The target is a B3-domain family transcription factor from the sunflower, Helianthus annuus. The site of interest joins a short helix to several strands and loops, and it mixes exposed hydrophobic side chains with charged ones.

Target sequence: MTETSSSIREPSFCRHLNRADEFIMALPSDATTKLWGVYKAPTNVLIETDDGRKFIVYISEAKGMFFLFNGWSDVITHLGIIFGSFVIFTPLDSTRFKLTYFVNGLLI

The binder is a nanobody, starting from this sequence: EVQLVESGGGLVQAGESLRLSCAASGSISKYEILGWYRQPPGKQREGVAAIYRQVGPIYAESVKGRFAISKANAKNTVYLQMNSLRPEDTAVYYCKVADETSQYWGQGTQVTVSS

Co-folded model of the target and the binder:
């Protein structure tokens, strides 16, 4: 495999979703610091699935923590993600995440 | 199960203020998230403000600096102070609470802001 472009390689992070996470989900501070630093979170991110669906989700901030808020419940609903699902976010760049998810232990 | 009842909506002119209340039938201190959504006419429901796990208030960018969420655990009530209202704030406003296993919605209260 020949690399023809440079990329920022940040590790995936995961979440075992609970009911509160369906409303608003905190992003791990470790991940957001690596992606955005303290001052440069984007207004929104693009969440992409393997089957090509894309969702715009807005980033909210409080006390230096960042959250998926406006738009996040639409992702949950459209993908059929339920509480107890396991989700993995893989940064594609500073504004795009690939979302992989398991419902009832099955990769979707 | 908790029931949530919103109040304080109404018709106001642009630039005015309203305070919404959300009275819960039981304790709100157990919930990790207390918040407000709104549904503008003909649009999808959108997040407005939330209090997350004692971190404090989180706001949608469109309301930041104008709206203030708060709570009174002793009264089992969540509040939304809405200042400098604009016609685009016109919506049905819903209270929501959630913890690890449960979530509950109120029935909504109409806010209409005329120019």
């Amino acid at each position: 495999m020949t690399e023809t472009s440079s990329s920022i390689r940040e590790p995936s992070f995961c979440r075992h979703l609970n009911r509160a996470d369906e409303f608003i989900m905190a992003l791990p501070s470790d991940a957001t610091t690596k992606l955005w630093g303290v001052y440069k979170a984007p207004t929104n991110v693009l969440i992409e699935t393997d089957d090509g669906r894309k969702f715009i989700v807005y980033i909210s901030e409080a006390k230096g923590m960042f959250f998926l808020f406006n738009g996040w419940s639409d992702v949950i609903t459209h993908l059929g993600i339920i509480f107890g699902s396991f989700v993995i976010f893989t940064p594609l760049d500073s504004t795009r995440f690939k979302l992989t998810y398991f419902v009832n232990g099955l990769l979707i | 199960e908790v029931q949530l009842v919103e109040s304080g909506g109404g018709l106001v002119q642009a630039g005015e203020s309203l305070r919404l209340s959300c009275a819960a039938s039981g304790s709100i201190s157990k919930y990790e998230i207390l918040g407000w959504y709104r549904q503008p006419p003909g649009k999808q429901r959108e997040g407005v403000a939330a209090i997350y796990r004692q971190v404090g208030p989180i706001y949608a960018e469109s309301v930041k600096g104008r709206f203030a969420i708060s709570k009174a655990n002793a009264k089992n009530t969540v509040y939304l102070q809405m200042n400098s209202l604009r016609p685009e704030d016109t919506a049905v406003y819903y209270c929501k609470v959630a913890d690890e296993t449960s979530q509950y919605w109120g029935q909504g209260t109409q806010v209409t802001v005329s120019s």

Numbering runs sequentially along each chain, with no antibody scheme. All structures and binding effects here are model predictions, and experiments might show otherwise.

At the start, the binder's CDR1 uses Ile33 to touch target Ala20, Phe23 and Ile24. CDR2 covers the hydrophobic patch around target Phe67 and Phe69, while CDR3 pairs its backbone with target Arg19 and Ala20. Each variant is made from the baseline, the best design so far.

Q: Should I33M/L34P/G35P be avoided?

A: Yes, predicted binding drops. Met33 misses target Phe23, which Ile33 touched, and CDR3 loses its backbone hydrogen bonds to target Arg19 and Ala20. Neither proline makes steady contact, but they may distort the strand that supports the loops.

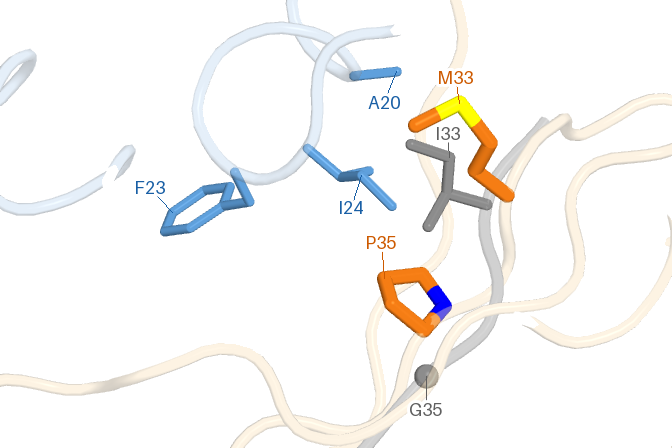
I33M and G35P beside target Ala20, Phe23 and Ile24, with old side chains gray, new ones orange and target residues blue. In every panel, a dashed line is a polar contact in that particular model; the text counts only contacts that most of the models share.

Q: Would one expect I58R/D99K/E100V to bind less well than the baseline?

A: Yes, much weaker binding is expected. The model finds no convincing way to dock it. Binder Ile58 lay against target Ile24, Phe67 and Phe69, probably a poor home for a charge, though the two CDR3 mutations could also contribute.

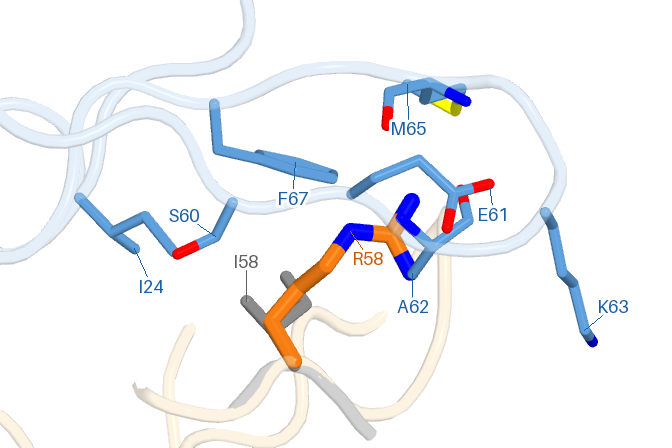
I58R laid onto the baseline pose, near target Ile24, Ala62 and Phe67.

Q: Compared with the baseline, does Y52M/V55E improve binding?

A: Yes, predicted binding improves, and this becomes the baseline. Met52 keeps only target Phe67 of the tyrosine's partners, and Glu55 rests on target Met65 and Phe67. The backbone hydrogen bond to target Lys63 passes from binder position 55 to Gln54. Since both mutated residues touch less than before, the contacts do not readily explain the gain.

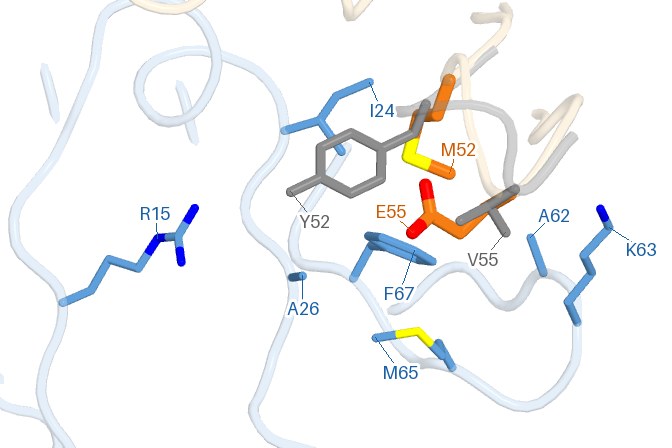
V55E and Y52M with target Ile24, Lys63, Met65 and Phe67.

Q: Briefly: A50V/Y59E/A98Y and binding?

A: Predicted binding is greatly impaired. Val50 reaches target Phe69 and Tyr98 reaches target Phe23, while Glu59 stays peripheral. However, binder Ile33 loses target Ile24, and binder Tyr37 loses target Phe69. The added bulk may displace neighbors that already fit.

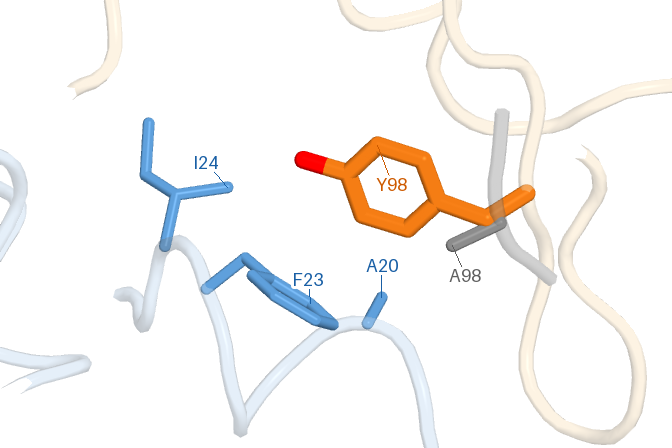
A98Y beside target Ala20, Phe23 and Ile24.

Q: Is I58Y/S102R bad news for binding?

A: Yes, very bad news in the prediction, with no reliable placement on the target. Tyrosine may be too large for the space Ile58 fills between target Ile24, Ser60 and Phe69. Arg102 also puts a positive charge near target Arg19, so the cause is uncertain.

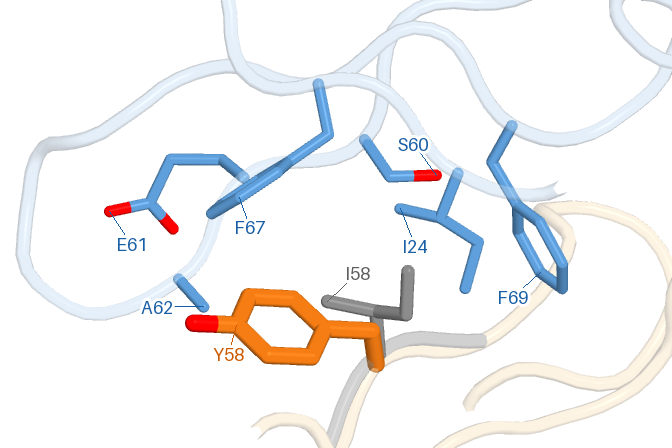
I58Y superimposed on the baseline pose, among target Ile24, Ser60, Phe67 and Phe69.

Q: Is binding better after E55D/K96N/T101R, or not?

A: It is predicted to be worse. Asp55 only grazes target Met65 and Phe67, and Asn96 only grazes target Phe23, where the longer originals made firm contact. Arg101 adds nothing, and binder Gln54 loses its bond to target Lys63. Shortening the side chains plausibly costs useful reach.

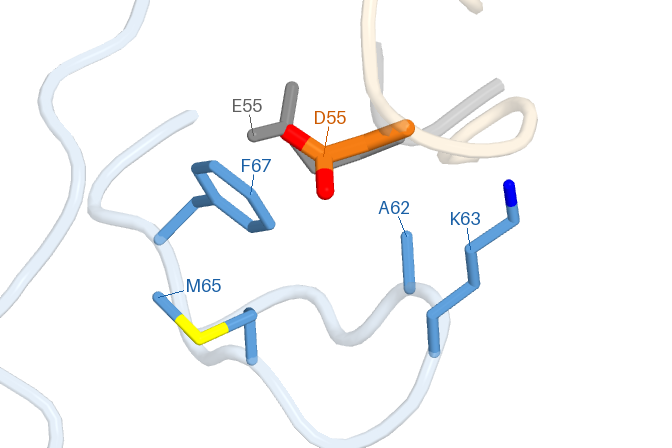
E55D near target Ala62, Lys63, Met65 and Phe67.

Q: Should one steer clear of I33T/D99P/E100T?

A: Yes, modelled binding drops sharply. The smaller, polar Thr33 hardly reaches target Ala20 and Ile24. Thr100 retains a backbone bond to target Arg19 but leaves target Asn18. Pro99 touches target Arg19 yet loses the backbone bond to target Ala20, perhaps because proline has no amide hydrogen to donate.

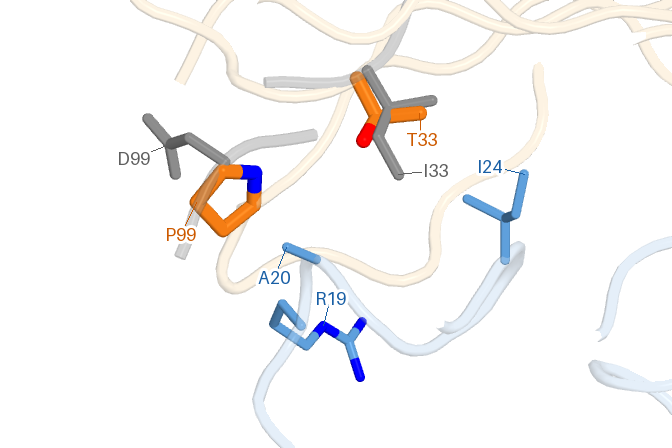
I33T and D99P with target Arg19, Ala20 and Ile24.

Q: Is Q54Y/I58R/S102R expected to bind less well than the baseline?

A: Yes, far weaker binding is predicted, and no dependable complex emerges. Binder Gln54 had bonded to target Lys63 through its backbone, which tyrosine could in principle also do. The arginines, facing a hydrophobic patch and a like charge, are likelier culprits, though neither is tested alone.

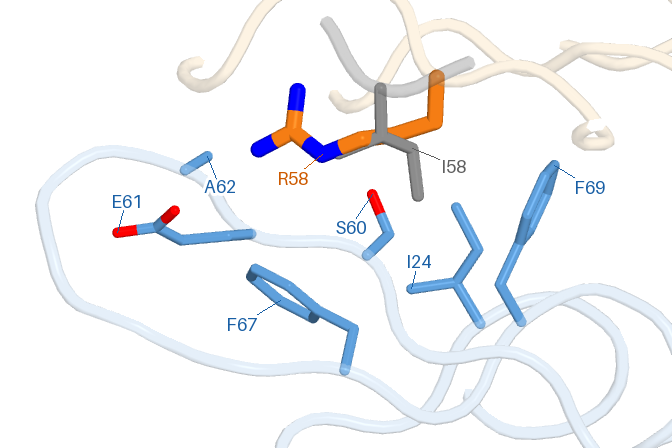
I58R placed on the baseline pose beside target Ile24, Ser60, Phe67 and Phe69.

Q: Could you tell me whether P57W/I58Y improves on the baseline?

A: No, predicted binding declines steeply, and the docking is again uncertain. Binder Pro57 only brushed target Ala62, whereas Ile58 was well seated. Tyr58 now fares badly without Arg102, which suggests crowding at position 58, although the bulky Trp57 may share the blame.

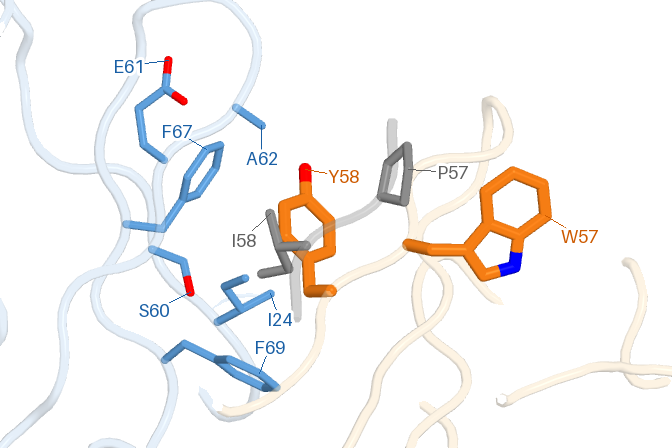
I58Y and P57W overlaid on the baseline pose, with target Ile24, Glu61, Ala62 and Phe69.

Q: In short, what does I33M/P57V/T101W do to binding?

A: It impairs it, the model predicts. Trp101 finds target Phe83 and Val57 remains marginal, but Met33 gives up the isoleucine's hold on target Ala20 and Ile24. Binder Gln54 also loses its bond to target Lys63. A flexible methionine may fill this spot less well than branched isoleucine.

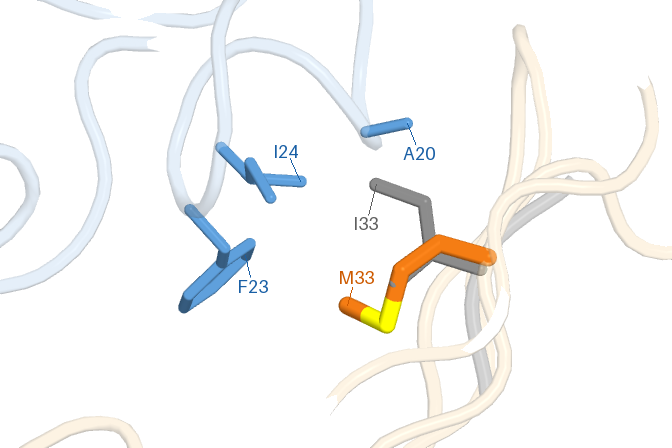
I33M next to target Ala20, Phe23 and Ile24.

Q: May I ask whether E100A/Q103D is bad news for binding?

A: No, the prediction is good news, and both mutations enter the baseline. Asp103 forms a salt bridge with target Arg19, where glutamine had hydrogen-bonded to target Glu22. Ala100 keeps the contact with target Asn18 and the backbone bond to target Arg19, so these need no glutamate. Binder Tyr59 also gains a backbone bond to target Ser60. The new charge pair is a plausible reason, though it is not isolated.

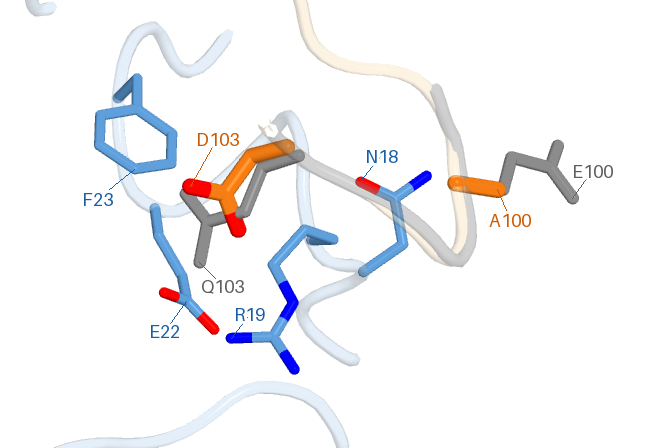
Q103D and E100A with target Asn18, Arg19, Glu22 and Phe23.

Q: After A50S/S102G, is binding better?

A: No, it is computed to be much worse. Both positions make only slight contact, before and after. Yet binder Asp103 loses its salt bridge and its contact with target Phe23, and now sits near the negative target Glu22. Glycine may loosen the loop that positions the aspartate.

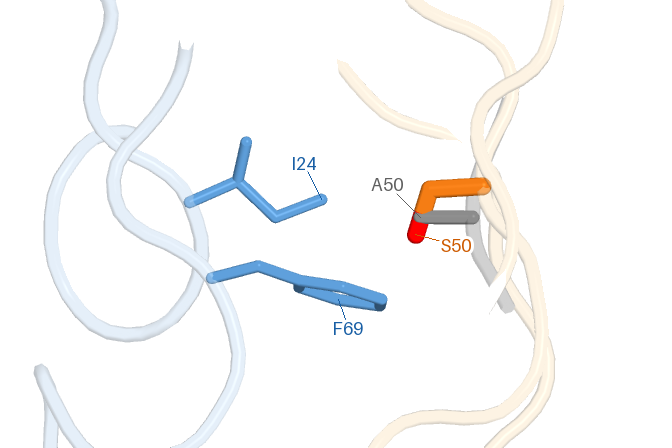
A50S near target Ile24 and Phe69.

Q: Should M52Y/P57L/I58L be avoided?

A: Not necessarily; it is predicted to be neutral, so the baseline stays. Tyr52 touches target Ile24 and Phe67 as methionine did, and Leu57 stays at the rim. Leu58 keeps most of the isoleucine's partners, suggesting that a hydrophobic side chain of similar size fits there.

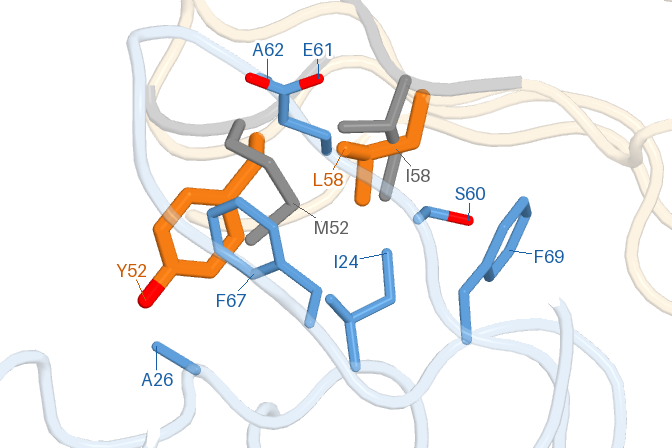
I58L and M52Y with target Ile24, Ser60, Phe67 and Phe69.

Q: Would one expect E55D/T101I/D103E to bind less well?

A: Yes, weaker binding is expected. Asp55 keeps target Phe67 but loses target Ala62 and Met65, while Ile101 scarcely touches anything. Glu103 preserves the salt bridge to target Arg19, but the longer side chain brings its charge close to target Glu22, which may repel it.

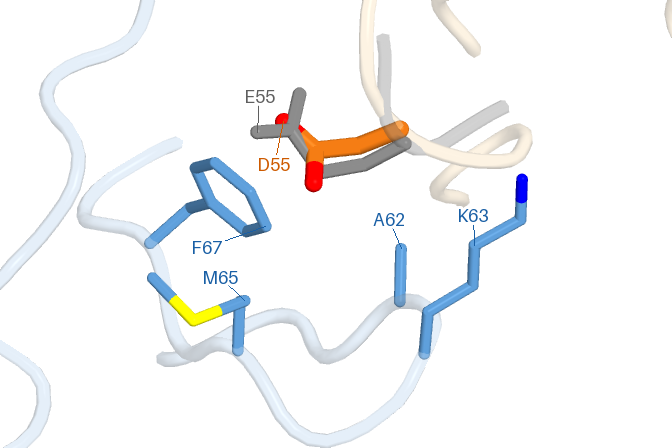
E55D beside target Ala62, Lys63, Met65 and Phe67.

Q: Set against the baseline, does G56Y/T101V bind better?

A: No, predicted binding is on a par, and neither mutation is kept. Tyr56 reaches target Lys63 and Met65, which glycine could not, but binder Glu55 loses target Met65 and Phe67. The gain and loss may cancel. Val101, like threonine, just skims target Arg19.

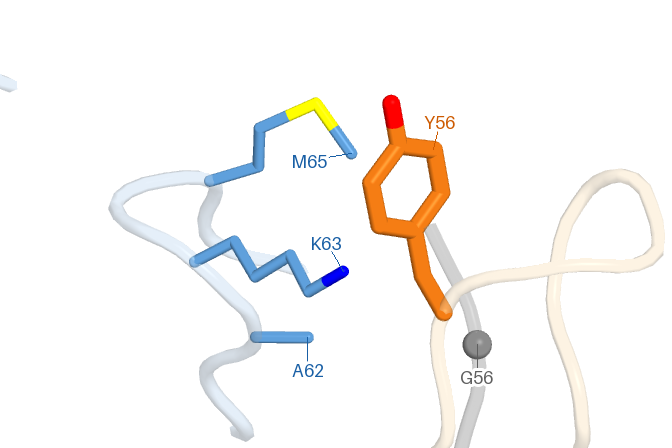
G56Y with target Ala62, Lys63 and Met65.

Q: Briefly: E32Q/M52Y/G56Y and binding?

A: Predicted binding improves, making this the baseline. Gln32 hydrogen-bonds to target Asn18 and Asp21, an acid the former glutamate may have been repelled by. Tyr52, restored from the starting design, adds target Ala26. Tyr56 spreads over target Ala62, Lys63, Met65 and Phe67, taking over from binder Glu55, whose backbone now bonds to target Lys63. Each tyrosine appeared earlier in a neutral variant, so the gain may come from Gln32 or from the combination.

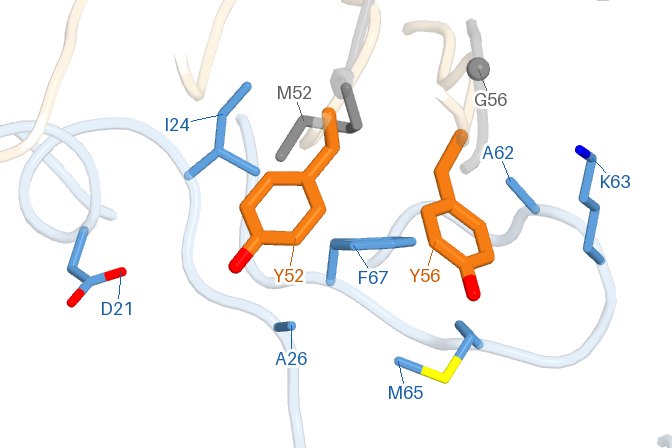
M52Y and G56Y with target Ile24, Ala26, Lys63, Met65 and Phe67.

Q: Does I33F/Y59R spell bad news for binding?

A: Yes, according to the prediction. Phe33 reaches target Phe23 and Phe69 but leaves target Ala20, and binder Gln32 loses its bond to target Asp21. Arg59 lacks the tyrosine's backbone bond to target Ser60. The new ring contacts apparently do not repay these losses.

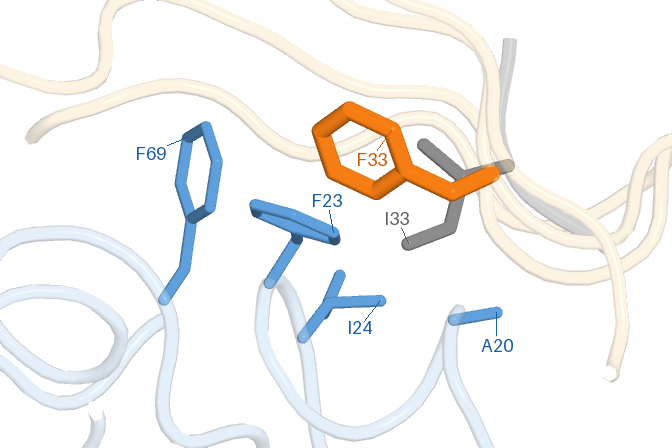
I33F among target Ala20, Phe23, Ile24 and Phe69.

Q: Is binding better after Y52S/D103N, or not?

A: It is predicted to be far worse. Ser52 makes no lasting contact where tyrosine covered target Ile24, Ala26 and Phe67. Uncharged Asn103 trades the salt bridge with target Arg19 for a hydrogen bond to target Glu22. Bonds to target Asp21, Lys63 and Asn70 also vanish, as though two anchors have slipped together.

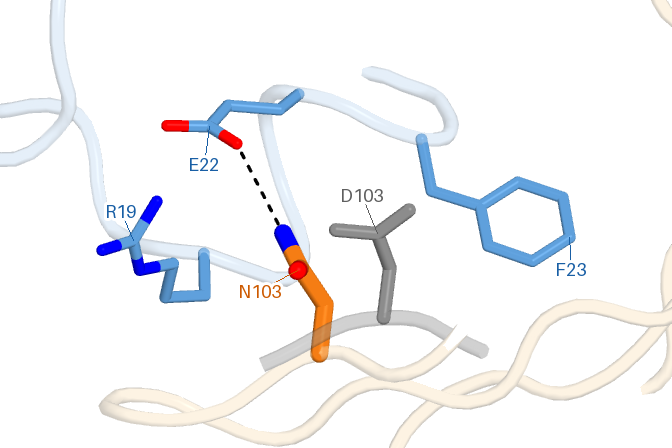
D103N near target Arg19, Glu22 and Phe23.

Q: Should T101K/S102T be avoided?

A: Not necessarily; its predicted effect is neutral, and the baseline stands. Old and new side chains alike only brush target Arg19, with position 101 also near target Phe83. They probably contribute little directly.

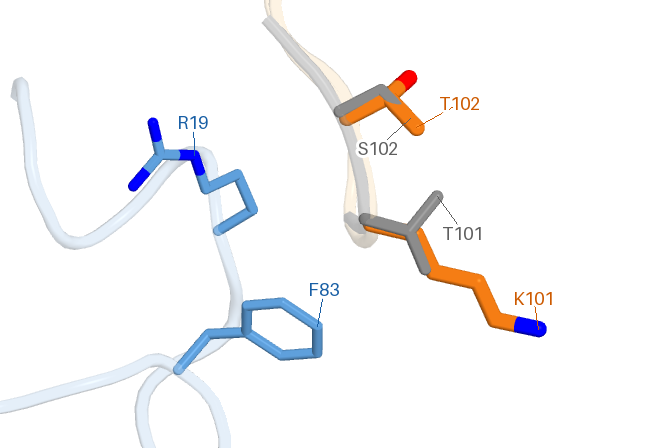
T101K and S102T with target Arg19 and Phe83.

The best design overall is the baseline reached with E32Q/M52Y/G56Y, which differs from the start by E32Q/V55E/G56Y/E100A/Q103D. It is predicted to bind far better than the starting nanobody, and its interface is modelled with confidence.

Final sequence: EVQLVESGGGLVQAGESLRLSCAASGSISKYQILGWYRQPPGKQREGVAAIYRQEYPIYAESVKGRFAISKANAKNTVYLQMNSLRPEDTAVYYCKVADATSDYWGQGTQVTVSS

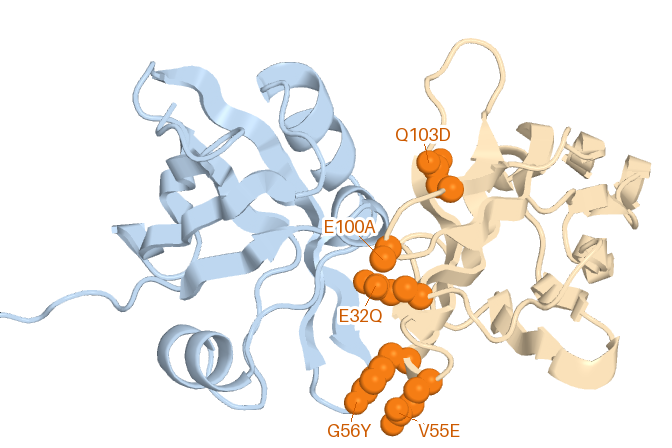
The final complex, with the target pale blue, the binder pale orange and side chains that differ from the start as orange spheres.

So what does this target want? Since mutations come in groups, the lessons for single positions are inferences. Over the target's hydrophobic patch of Ile24, Met65, Phe67 and Phe69, the predictions favor a large side chain at binder position 52 (tyrosine or methionine), tyrosine at 56, and isoleucine or leucine at 58, with glutamate rather than aspartate at 55.

Along the target's helix, they favor binder Ile33 against target Ala20 and Ile24, neutral Gln32 beside target Asp21, and Lys96 against target Phe23. They also favor a short acid at binder position 103, which pairs with target Arg19 while staying clear of target Glu22. Binder positions 99 and 100 hydrogen-bond through the backbone, and alanine suffices at 100.

The predictions disfavor variants with arginine or tyrosine at binder position 58, serine at 52, or methionine, threonine or phenylalanine at 33. They also caution against prolines at 34, 35 and 99, and against glycine or arginine at 102.